Side-chain changes in a nanobody modeled against a Treponema pentapeptide repeat protein

The surface covered by the nanobody runs across neighboring repeats of the target, a pentapeptide repeat protein from Treponema. It consists of short strands and adjoining loops, where acidic residues lie beside hydrophobic, polar and basic ones. All complexes described here are computed models, and every binding outcome is a prediction drawn from them rather than a measurement.

Target sequence: MFNMDKKLSYTDLTAALESGSDLNSMNFAGLTLSGVDFSGKRLTGCSFAHACFTNCSFIGTRIRMSFFDFARFEHCIFDKADIQFSCFAGSSFDDTVFTDAELLINNFTGIKTHKCGFKDSDLYASRFIRCSLHNTPFENCNIKKVSFLKNIYNDVSFKSSNTRVAHFDTEEFVR

Starting nanobody: DVQLQASGGGSVQAGGSLRLSCVASQNILSFSSLGWYRQVPGSQRERVALINRFASFAAGSVEGRFTISRDNAKNSIYLQMNNLKPEDSAVYYCRARNWAEYWGQGTQVTVSS

Predicted structure:
């Protein structure tokens, strides 16, 4: 059974954002989005699967139970975002930052990152499994109950993060 | 508008303890997170402790020495700082956050050798 929700257009998205209402249960899969401002908006149960985001702002955006599977993010800002129970599985991130964000109980399985970062973020109980993480520090983060399993790391720091309460592979992580 | 008043700073010798308090003008249960940050002159503020909906934690640099707590009836959060070191000297600020963030005015902590 295929998704019966109608895929919405770029124009539908911008109208929804301008309405001032929360975005609930909307399907924006596959859209190419440039310069879109989600700052301060609230999204629940929305799909952006396979969407492409370039120069988009998610500053202070509240996201719940939403899907960004296989999305692409280039030059995006998630600073101070509040994202829970959401999926980013298989997504790629380039020059995209999550500074001082609340990223609780999210699925980041299979993501690829380049020139990203999670500095000062709360990642409680999120999952980073089979990721390719390049130039992407997790400095001064809360990683309590976070799974970091089967990842490839290149230029990744966990400085000042609570590594002892996270789950890493059988090889001991240098703290 | 939300007002946060931090207090409890002061001077202490290395190895000593201090307890910071921060009183909010509204019900602290309305925030998604509450935390303590510190700043030395010329640097950006850094988070030292936070309470979210599921747990509290302290930054790795102060883990085992600093503990954040709250008293919902007094609309207050606290930072218990033990085994203080000279590098802990800073202005300490409380922060409350939902989608907006609110900061206290700060309280100075000075740790001498």
């Amino acid at each position: 059974m295929f998704n019966m929700d109608k895929k919405l257009s770029y124009t539908d998205l911008t109208a929804a954002l301008e309405s001032g209402s929360d975005l609930n249960s909307m399907n924006f899969a596959g859209l190419t989005l440039s310069g879109v401002d989600f700052s301060g908006k609230r999204l629940t149960g929305c799909s952006f699967a396979h969407a492409c985001f370039t120069n988009c702002s998610f500053i202070g955006t509240r996201i719940r139970m939403s899907f960004f599977d296989f999305a692409r993010f280039e030059h995006c800002i998630f600073d101070k975002a509040d994202i829970q129970f959401s999926c980013f599985a298989g997504s790629s991130f380039d020059d995209t930052v999550f500074t001082d964000a609340e990223l609780l109980i999210n699925n980041f399985t299979g993501i690829k990152t380049h020139k990203c970062g999670f500095k000062d973020s709360d990642l409680y109980a999120s999952r980073f499994i089979r990721c390719s993480l390049h130039n992407t520090p997790f400095e001064n983060c809360n990683i309590k109950k976070v799974s970091f399993l089967k990842n490839i790391y290149n230029d990744v720091s966990f400085k000042s993060s609570n590594t002892r309460v996270a789950h890493f592979d059988t090889e001991e992580f240098v703290r | 508008d939300v007002q946060l008043q931090a207090s409890g700073g002061g001077s202490v010798q290395a190895g000593g303890s201090l307890r910071l308090s921060c009183v909010a003008s509204q019900n602290i249960l309305s925030f998604s997170s509450l935390g303590w940050y510190r700043q030395v002159p010329g640097s950006q503020r850094e988070r030292v402790a936070l309470i979210n909906r599921f747990a509290s934690f302290a930054a790795g640099s102060v883990e085992g020495r600093f503990t954040i707590s709250r008293d919902n009836a007094k609309n207050s959060i606290y930072l218990q700082m033990n085994n203080l070191k000279p590098e802990d000297s800073a202005v300490y600020y409380c922060r409350a956050r939902n989608w907006a963030e609110y900061w206290g005015q700060g309280t100075q902590v000075t740790v001498s050798s």

Numbering is sequential along each chain and follows no antibody scheme. Every change is in the binder, and each variant is built from and compared with the running best, initially the starting nanobody.

The first variant combines Ser32His, Arg53Ser and Trp99Gly, and is predicted to be advantageous. In CDR1, Ser32 only grazes the target's Glu102, whereas the longer histidine hydrogen-bonds to it. Position 53 in CDR2 has no lasting contact either way, and Gly99 in CDR3 gives up the tryptophan's packing against target Arg42. Elsewhere, binder Phe54 gains contact with target Phe85, binder Arg95 no longer sits near the like-charged target Lys80, and binder Arg97 stops packing against Glu102. The new hydrogen bond plausibly helps, although its share cannot be separated. All three changes are carried forward.

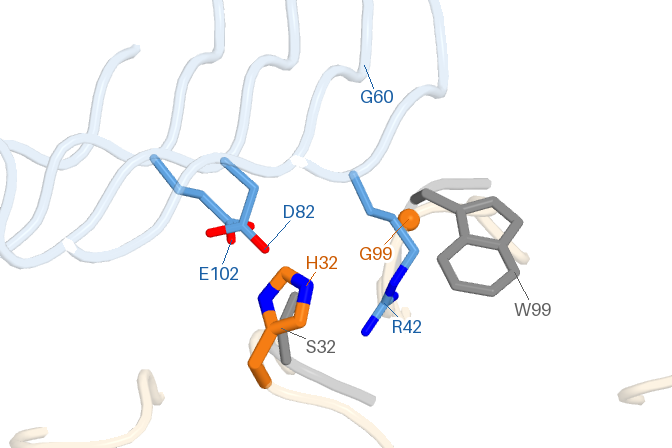
Ser32His and Trp99Gly near target Glu102 and Arg42, with old side chains gray, new ones orange and target residues blue. Each close-up shows one of several predicted models, with close polar atoms joined by dashes; the discussion ignores those that don't recur across predictions.

Ser33Tyr with Phe54Leu and Ala55Gly is predicted to be severely damaging. In the running best, Ser33 hydrogen-bonds to target Glu102, Phe54 lies against target Phe85, Leu104, Ile105 and Tyr124, and Ala55 also touches Tyr124. The variant cannot be placed reliably, so its contacts are unknown, but shrinking both CDR2 side chains may leave this hydrophobic patch poorly covered.

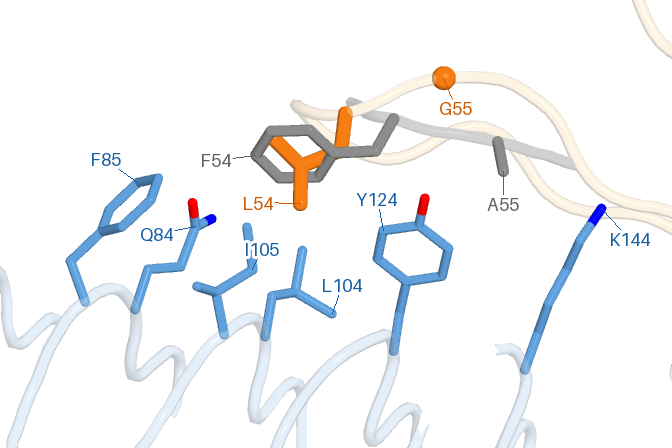
Phe54Leu and Ala55Gly beside target Phe85, Leu104, Ile105 and Tyr124.

For His32Tyr and Phe57Leu, the predicted effect is also very damaging, and no dependable binding geometry emerges. Tyrosine may be too long to reproduce the histidine's bond to target Glu102. Leucine lacks the flat ring that Phe57, in CDR2, rests on target Asp122 and Asn142.

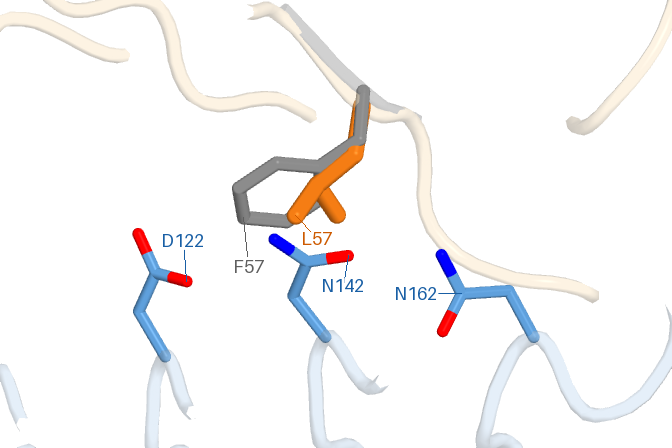
Phe57Leu, overlaid on the earlier pose, with target Asp122 and Asn142.

Pairing Asn52Tyr with Phe57Ile is predicted to be highly damaging. Asn52 in CDR2 both packs against target Leu104 and hydrogen-bonds to target Asp122. The model leaves the new arrangement uncertain, but a bulky ring could crowd this spot while isoleucine removes the aromatic face beside it.

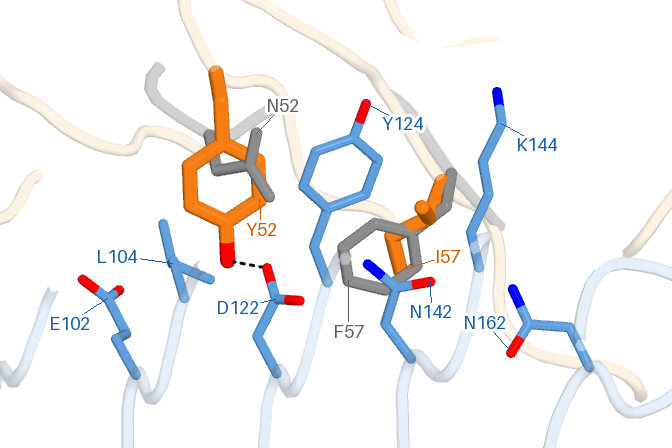
Asn52Tyr and Phe57Ile near target Leu104, Asp122 and Asn142.

Phe54Leu and Arg97Lys, both conservative changes, are together predicted to be severely damaging, with no settled pose. Arg97 in CDR3 forms salt bridges with target Asp100 and Glu102 and hydrogen-bonds to the Asp100 backbone. Lysine keeps the charge but lacks the broad guanidinium group suited to bridging two carboxylates. The smaller side chain at 54 could equally be responsible.

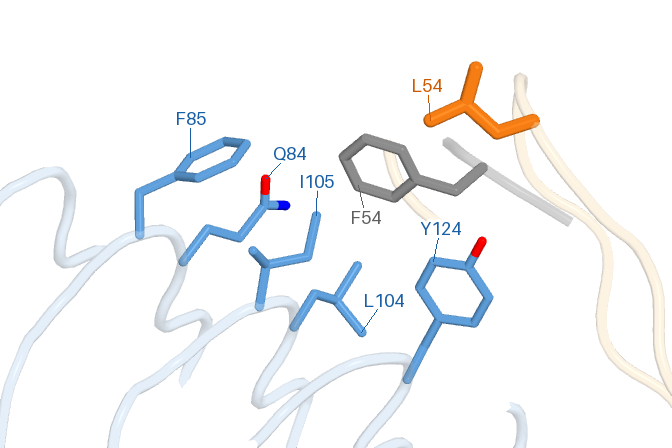
Phe54Leu, overlaid on the earlier pose, with target Phe85, Leu104, Ile105 and Tyr124.

A variant carrying Phe54Asn, Phe57Met and Arg97Leu is predicted to be very damaging. It has no trustworthy placement, perhaps because it puts a small polar group at the hydrophobic patch, removes the ring over target Asn142 and leaves the acidic pair without the arginine's charge.

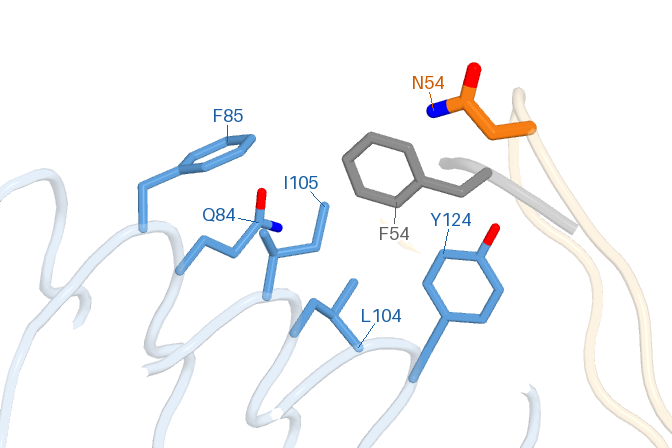
Phe54Asn, overlaid on the earlier pose, facing target Leu104, Ile105 and Tyr124.

With Asn52His, Phe57Leu and Arg97Thr, the predicted result is highly damaging and the complex is poorly defined. Histidine can donate a hydrogen bond, but it may not fit as asparagine does at target Asp122, a residue that Phe57 also touches. Threonine is too short and neutral to replace the arginine's salt bridges.

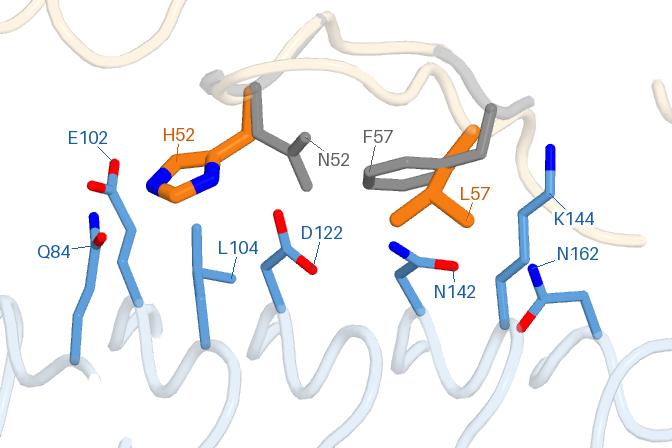
Asn52His and Phe57Leu, overlaid on the earlier pose, near target Leu104, Asp122 and Asn142.

Asn52Tyr together with Phe54Leu is predicted to be severely damaging, again without a reliable pose. Both original side chains touch target Leu104, and adding a ring at 52 apparently does not make up for removing one at 54.

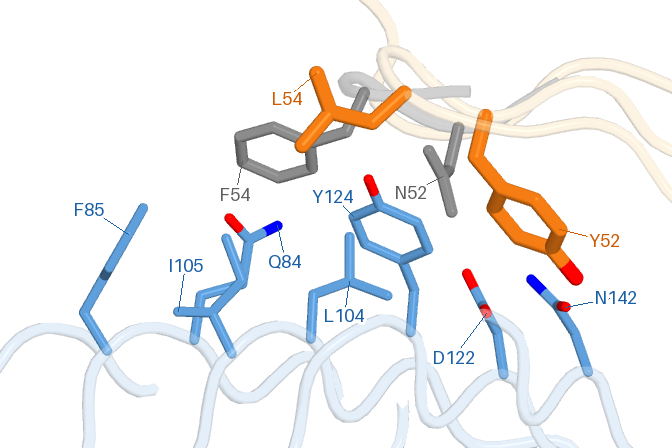
Asn52Tyr and Phe54Leu around target Leu104, Asp122 and Tyr124.

The combination of Phe54Pro and Arg97Leu is predicted to be very damaging, and its placement is uncertain. Proline offers little reach across the target's hydrophobic patch and may distort CDR2, while leucine cannot form salt bridges.

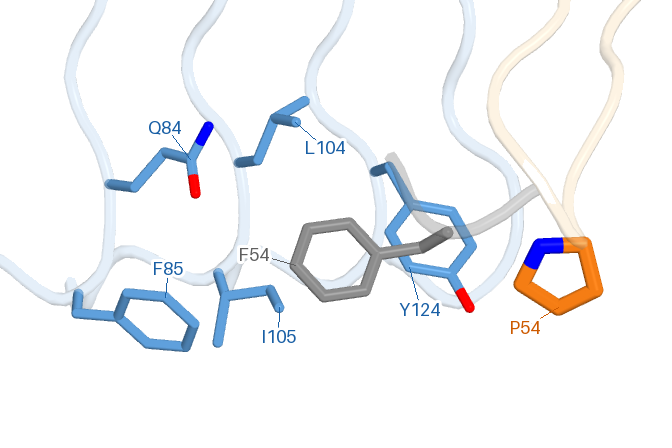
Phe54Pro, overlaid on the earlier pose, with target Phe85, Leu104 and Tyr124.

Phe54Gln with Arg97Ile is likewise predicted to be highly damaging. No dependable contacts are available, but the chemistry looks mismatched at both sites, with an amide replacing the ring at target Leu104 and Ile105 and a hydrocarbon replacing the charge at target Asp100 and Glu102.

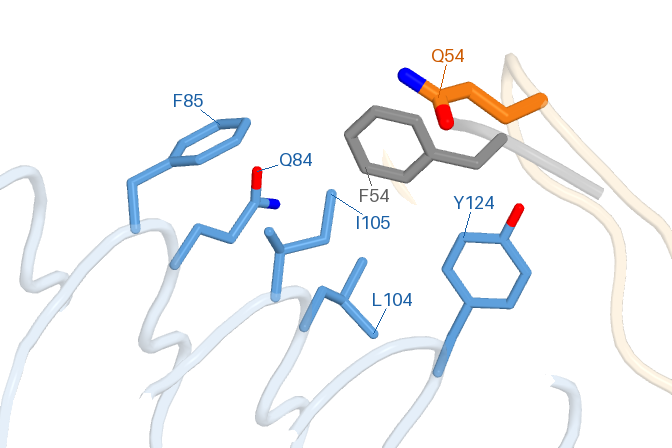
Phe54Gln, overlaid on the earlier pose, beside target Leu104 and Ile105.

For Phe54Met and Arg97Tyr, the prediction is severely damaging, with no convincing complex. Methionine preserves hydrophobicity without the ring's shape, and tyrosine offers a hydrogen bond without the arginine's charge. Either shortfall could explain the result.

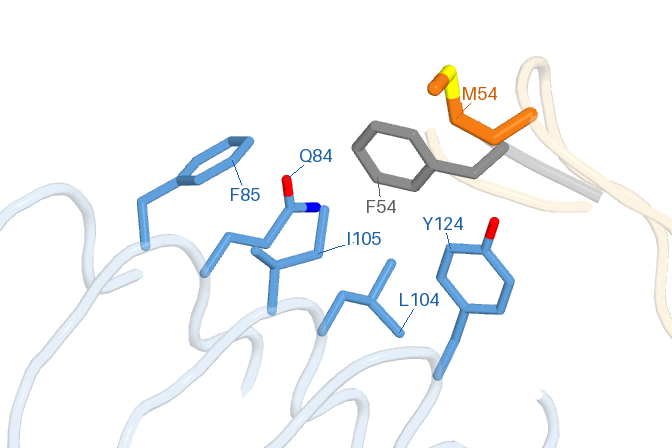
Phe54Met, overlaid on the earlier pose, with target Phe85, Ile105 and Tyr124.

The changes His32Lys, Ala55Ser and Ala58Leu are predicted to be very damaging. Lys32 trades the hydrogen bond to target Glu102 for a salt bridge with target Asp82, but comes close to the positive target Arg64. Ser55 keeps the contact with target Tyr124, touches target Lys144 and hydrogen-bonds to target Asn142, while position 58 remains out of steady contact. Binder Arg47 and Leu50 gain contacts, but Asn52, Phe54 and Phe57 lose their packing against target Leu104, Phe85 and Asp122, respectively. Charge repulsion and a less snug CDR2 may outweigh the added polar bonds.

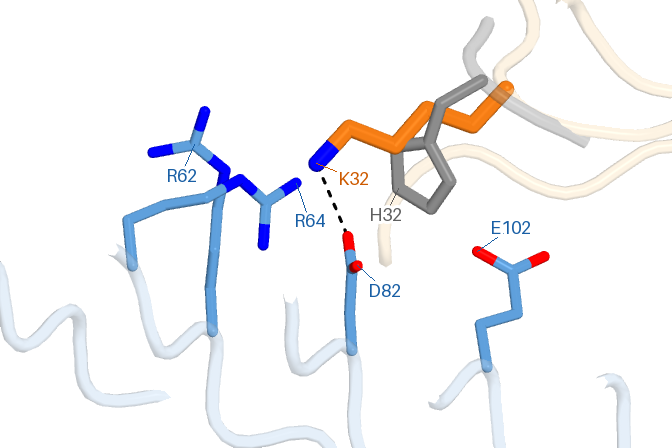
His32Lys among target Arg62, Arg64, Asp82 and Glu102.

Ala55Leu plus Arg97Tyr is predicted to be highly damaging, leaving the pose unresolved. Leucine may be too large where alanine meets target Tyr124, and tyrosine cannot supply the salt bridges to target Asp100 and Glu102.

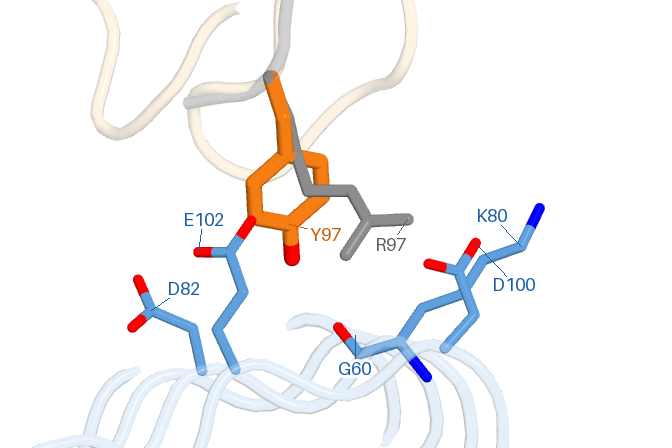
Arg97Tyr, overlaid on the earlier pose, near target Lys80, Asp100 and Glu102.

Ser56Pro with Phe57Tyr is predicted to be advantageous. Tyr57 retains the ring's packing on target Asp122 and Asn142 and adds a hydrogen bond to Asp122, an acceptor well suited to its hydroxyl. Ser56 only brushes target Lys144, whereas the backbone of Pro56 hydrogen-bonds to it. These CDR2 gains appear to outweigh losses in CDR3, where the salt bridges from Arg95 to target Asp100 and from Glu101 to target Lys80 disappear, along with the bond from Arg97 to the Asp100 backbone. Both changes enter the running best.

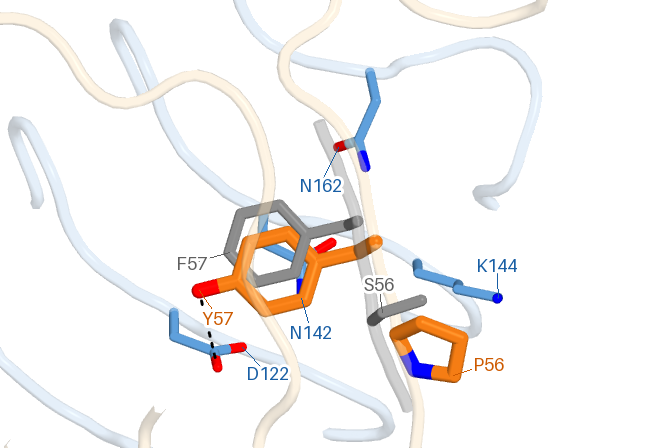
Ser56Pro and Phe57Tyr with target Asp122, Asn142 and Lys144.

Combining His32Lys, Phe54Ile and Tyr57Arg is predicted to be severely damaging, and no reliable geometry results. The variant replaces the histidine bonded to target Glu102 and both CDR2 aromatic rings, including Phe54, which now also touches target Gln84. Arginine could in principle pair with target Asp122, but it would lie near the positive target Lys144.

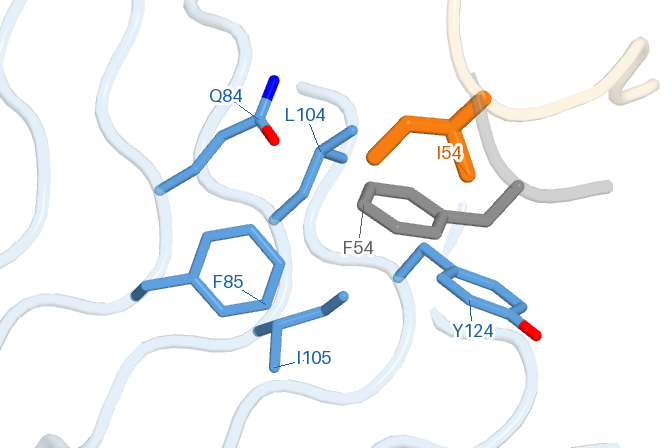
Phe54Ile with target Gln84, Phe85, Leu104, Ile105 and Tyr124.

Pro56Ser and Glu101Asp are predicted to be damaging, though less drastically. Ser56 keeps the backbone bond to target Lys144, so that bond does not require proline. Asp101 gains a salt bridge with target Lys80 but, like the glutamate, stays near the negative target Asp100. Binder Arg47 and Leu50 add contacts, while binder Arg95 approaches Lys80 and Tyr57 loses its hydrogen bond to target Asp122. Proline may help hold the tyrosine in position, although the two changes cannot be separated.

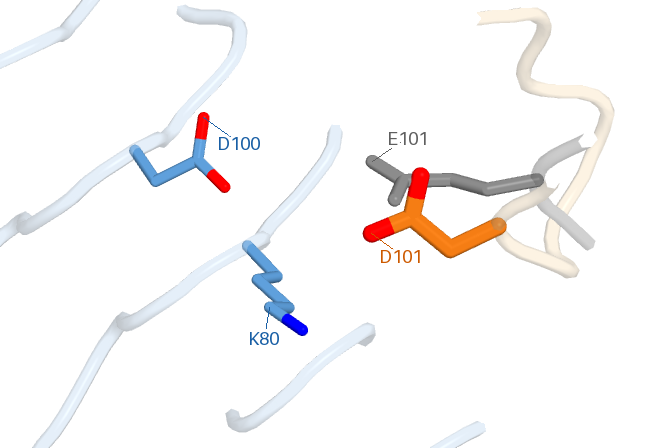
Glu101Asp beside target Lys80 and Asp100.

For Ser33His, Ala55Met and Arg97Tyr, the predicted outcome is very damaging, with an uncertain pose. Ser33 now has only marginal contact with target Glu102 and Ala55 rests on target Tyr124. Enlarging them may cause crowding, while tyrosine removes the charge that serves the acidic pair.

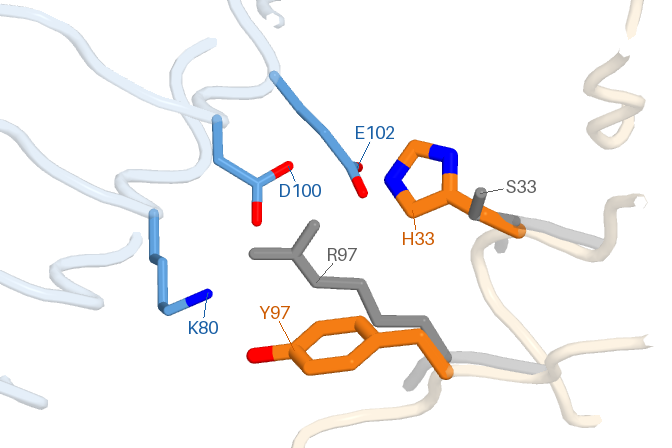
Ser33His and Arg97Tyr, overlaid on the earlier pose, near target Lys80, Asp100 and Glu102.

Pro56Leu, Tyr57Asp and Arg97Tyr together are predicted to be highly damaging, and the binder has no dependable placement. Leucine frees the backbone beside target Lys144, and aspartate puts a negative charge where tyrosine bonds to target Asp122. Removing Arg97 should relieve its repulsion with target Lys80, but at the price of its salt bridges.

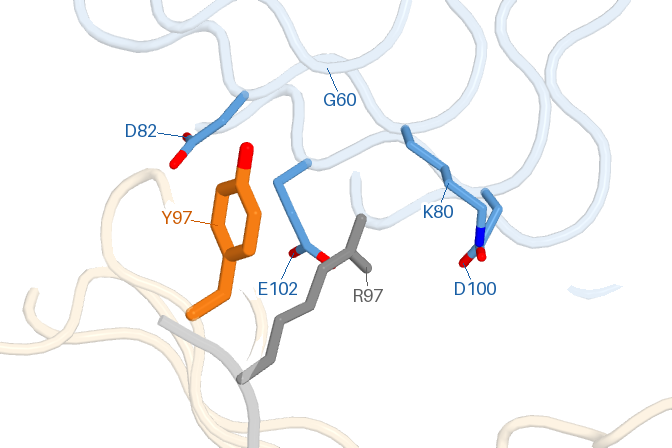
Arg97Tyr with target Lys80, Asp82, Asp100 and Glu102.

The best design overall carries Ser32His, Arg53Ser, Ser56Pro, Phe57Tyr and Trp99Gly. It is predicted to be strongly advantageous relative to the start, and its modeled interface is of moderate confidence.

Final nanobody: DVQLQASGGGSVQAGGSLRLSCVASQNILSFHSLGWYRQVPGSQRERVALINSFAPYAAGSVEGRFTISRDNAKNSIYLQMNNLKPEDSAVYYCRARNGAEYWGQGTQVTVSS

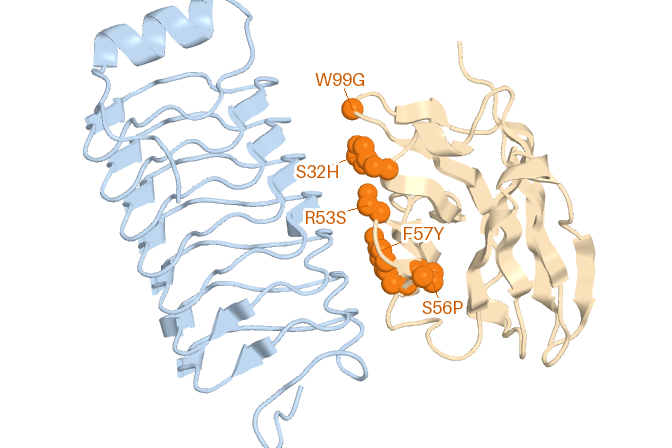
The final complex, with the target pale blue, the binder pale orange and side chains that differ from the start as orange spheres.

The predictions favor a binder that covers the target's hydrophobic patch and supplies hydrogen-bond donors to the nearby acids. CDR2 carries much of this interface, with phenylalanine at 54 against target Gln84, Phe85, Leu104, Ile105 and Tyr124, and a small alanine at 55. At target Asp122, the models prefer a compact asparagine at 52 and an aromatic ring at 57, best as tyrosine preceded by proline. Binder Arg97 pairs with target Asp100 and Glu102, His32 also bonds to Glu102, and framework Arg47 holds the target backbone at Asp120 and Asn140.

The predictions disfavor nonaromatic residues at 54 or 57, added bulk at 33, 52 or 55, lysine or tyrosine at 32, and any tested replacement of Arg97. An extra salt bridge is no guarantee of predicted improvement when like charges lie nearby or CDR2 contacts are lost. Because every variant combines changes, these preferences are inferred from recurring patterns and are not established for any single position.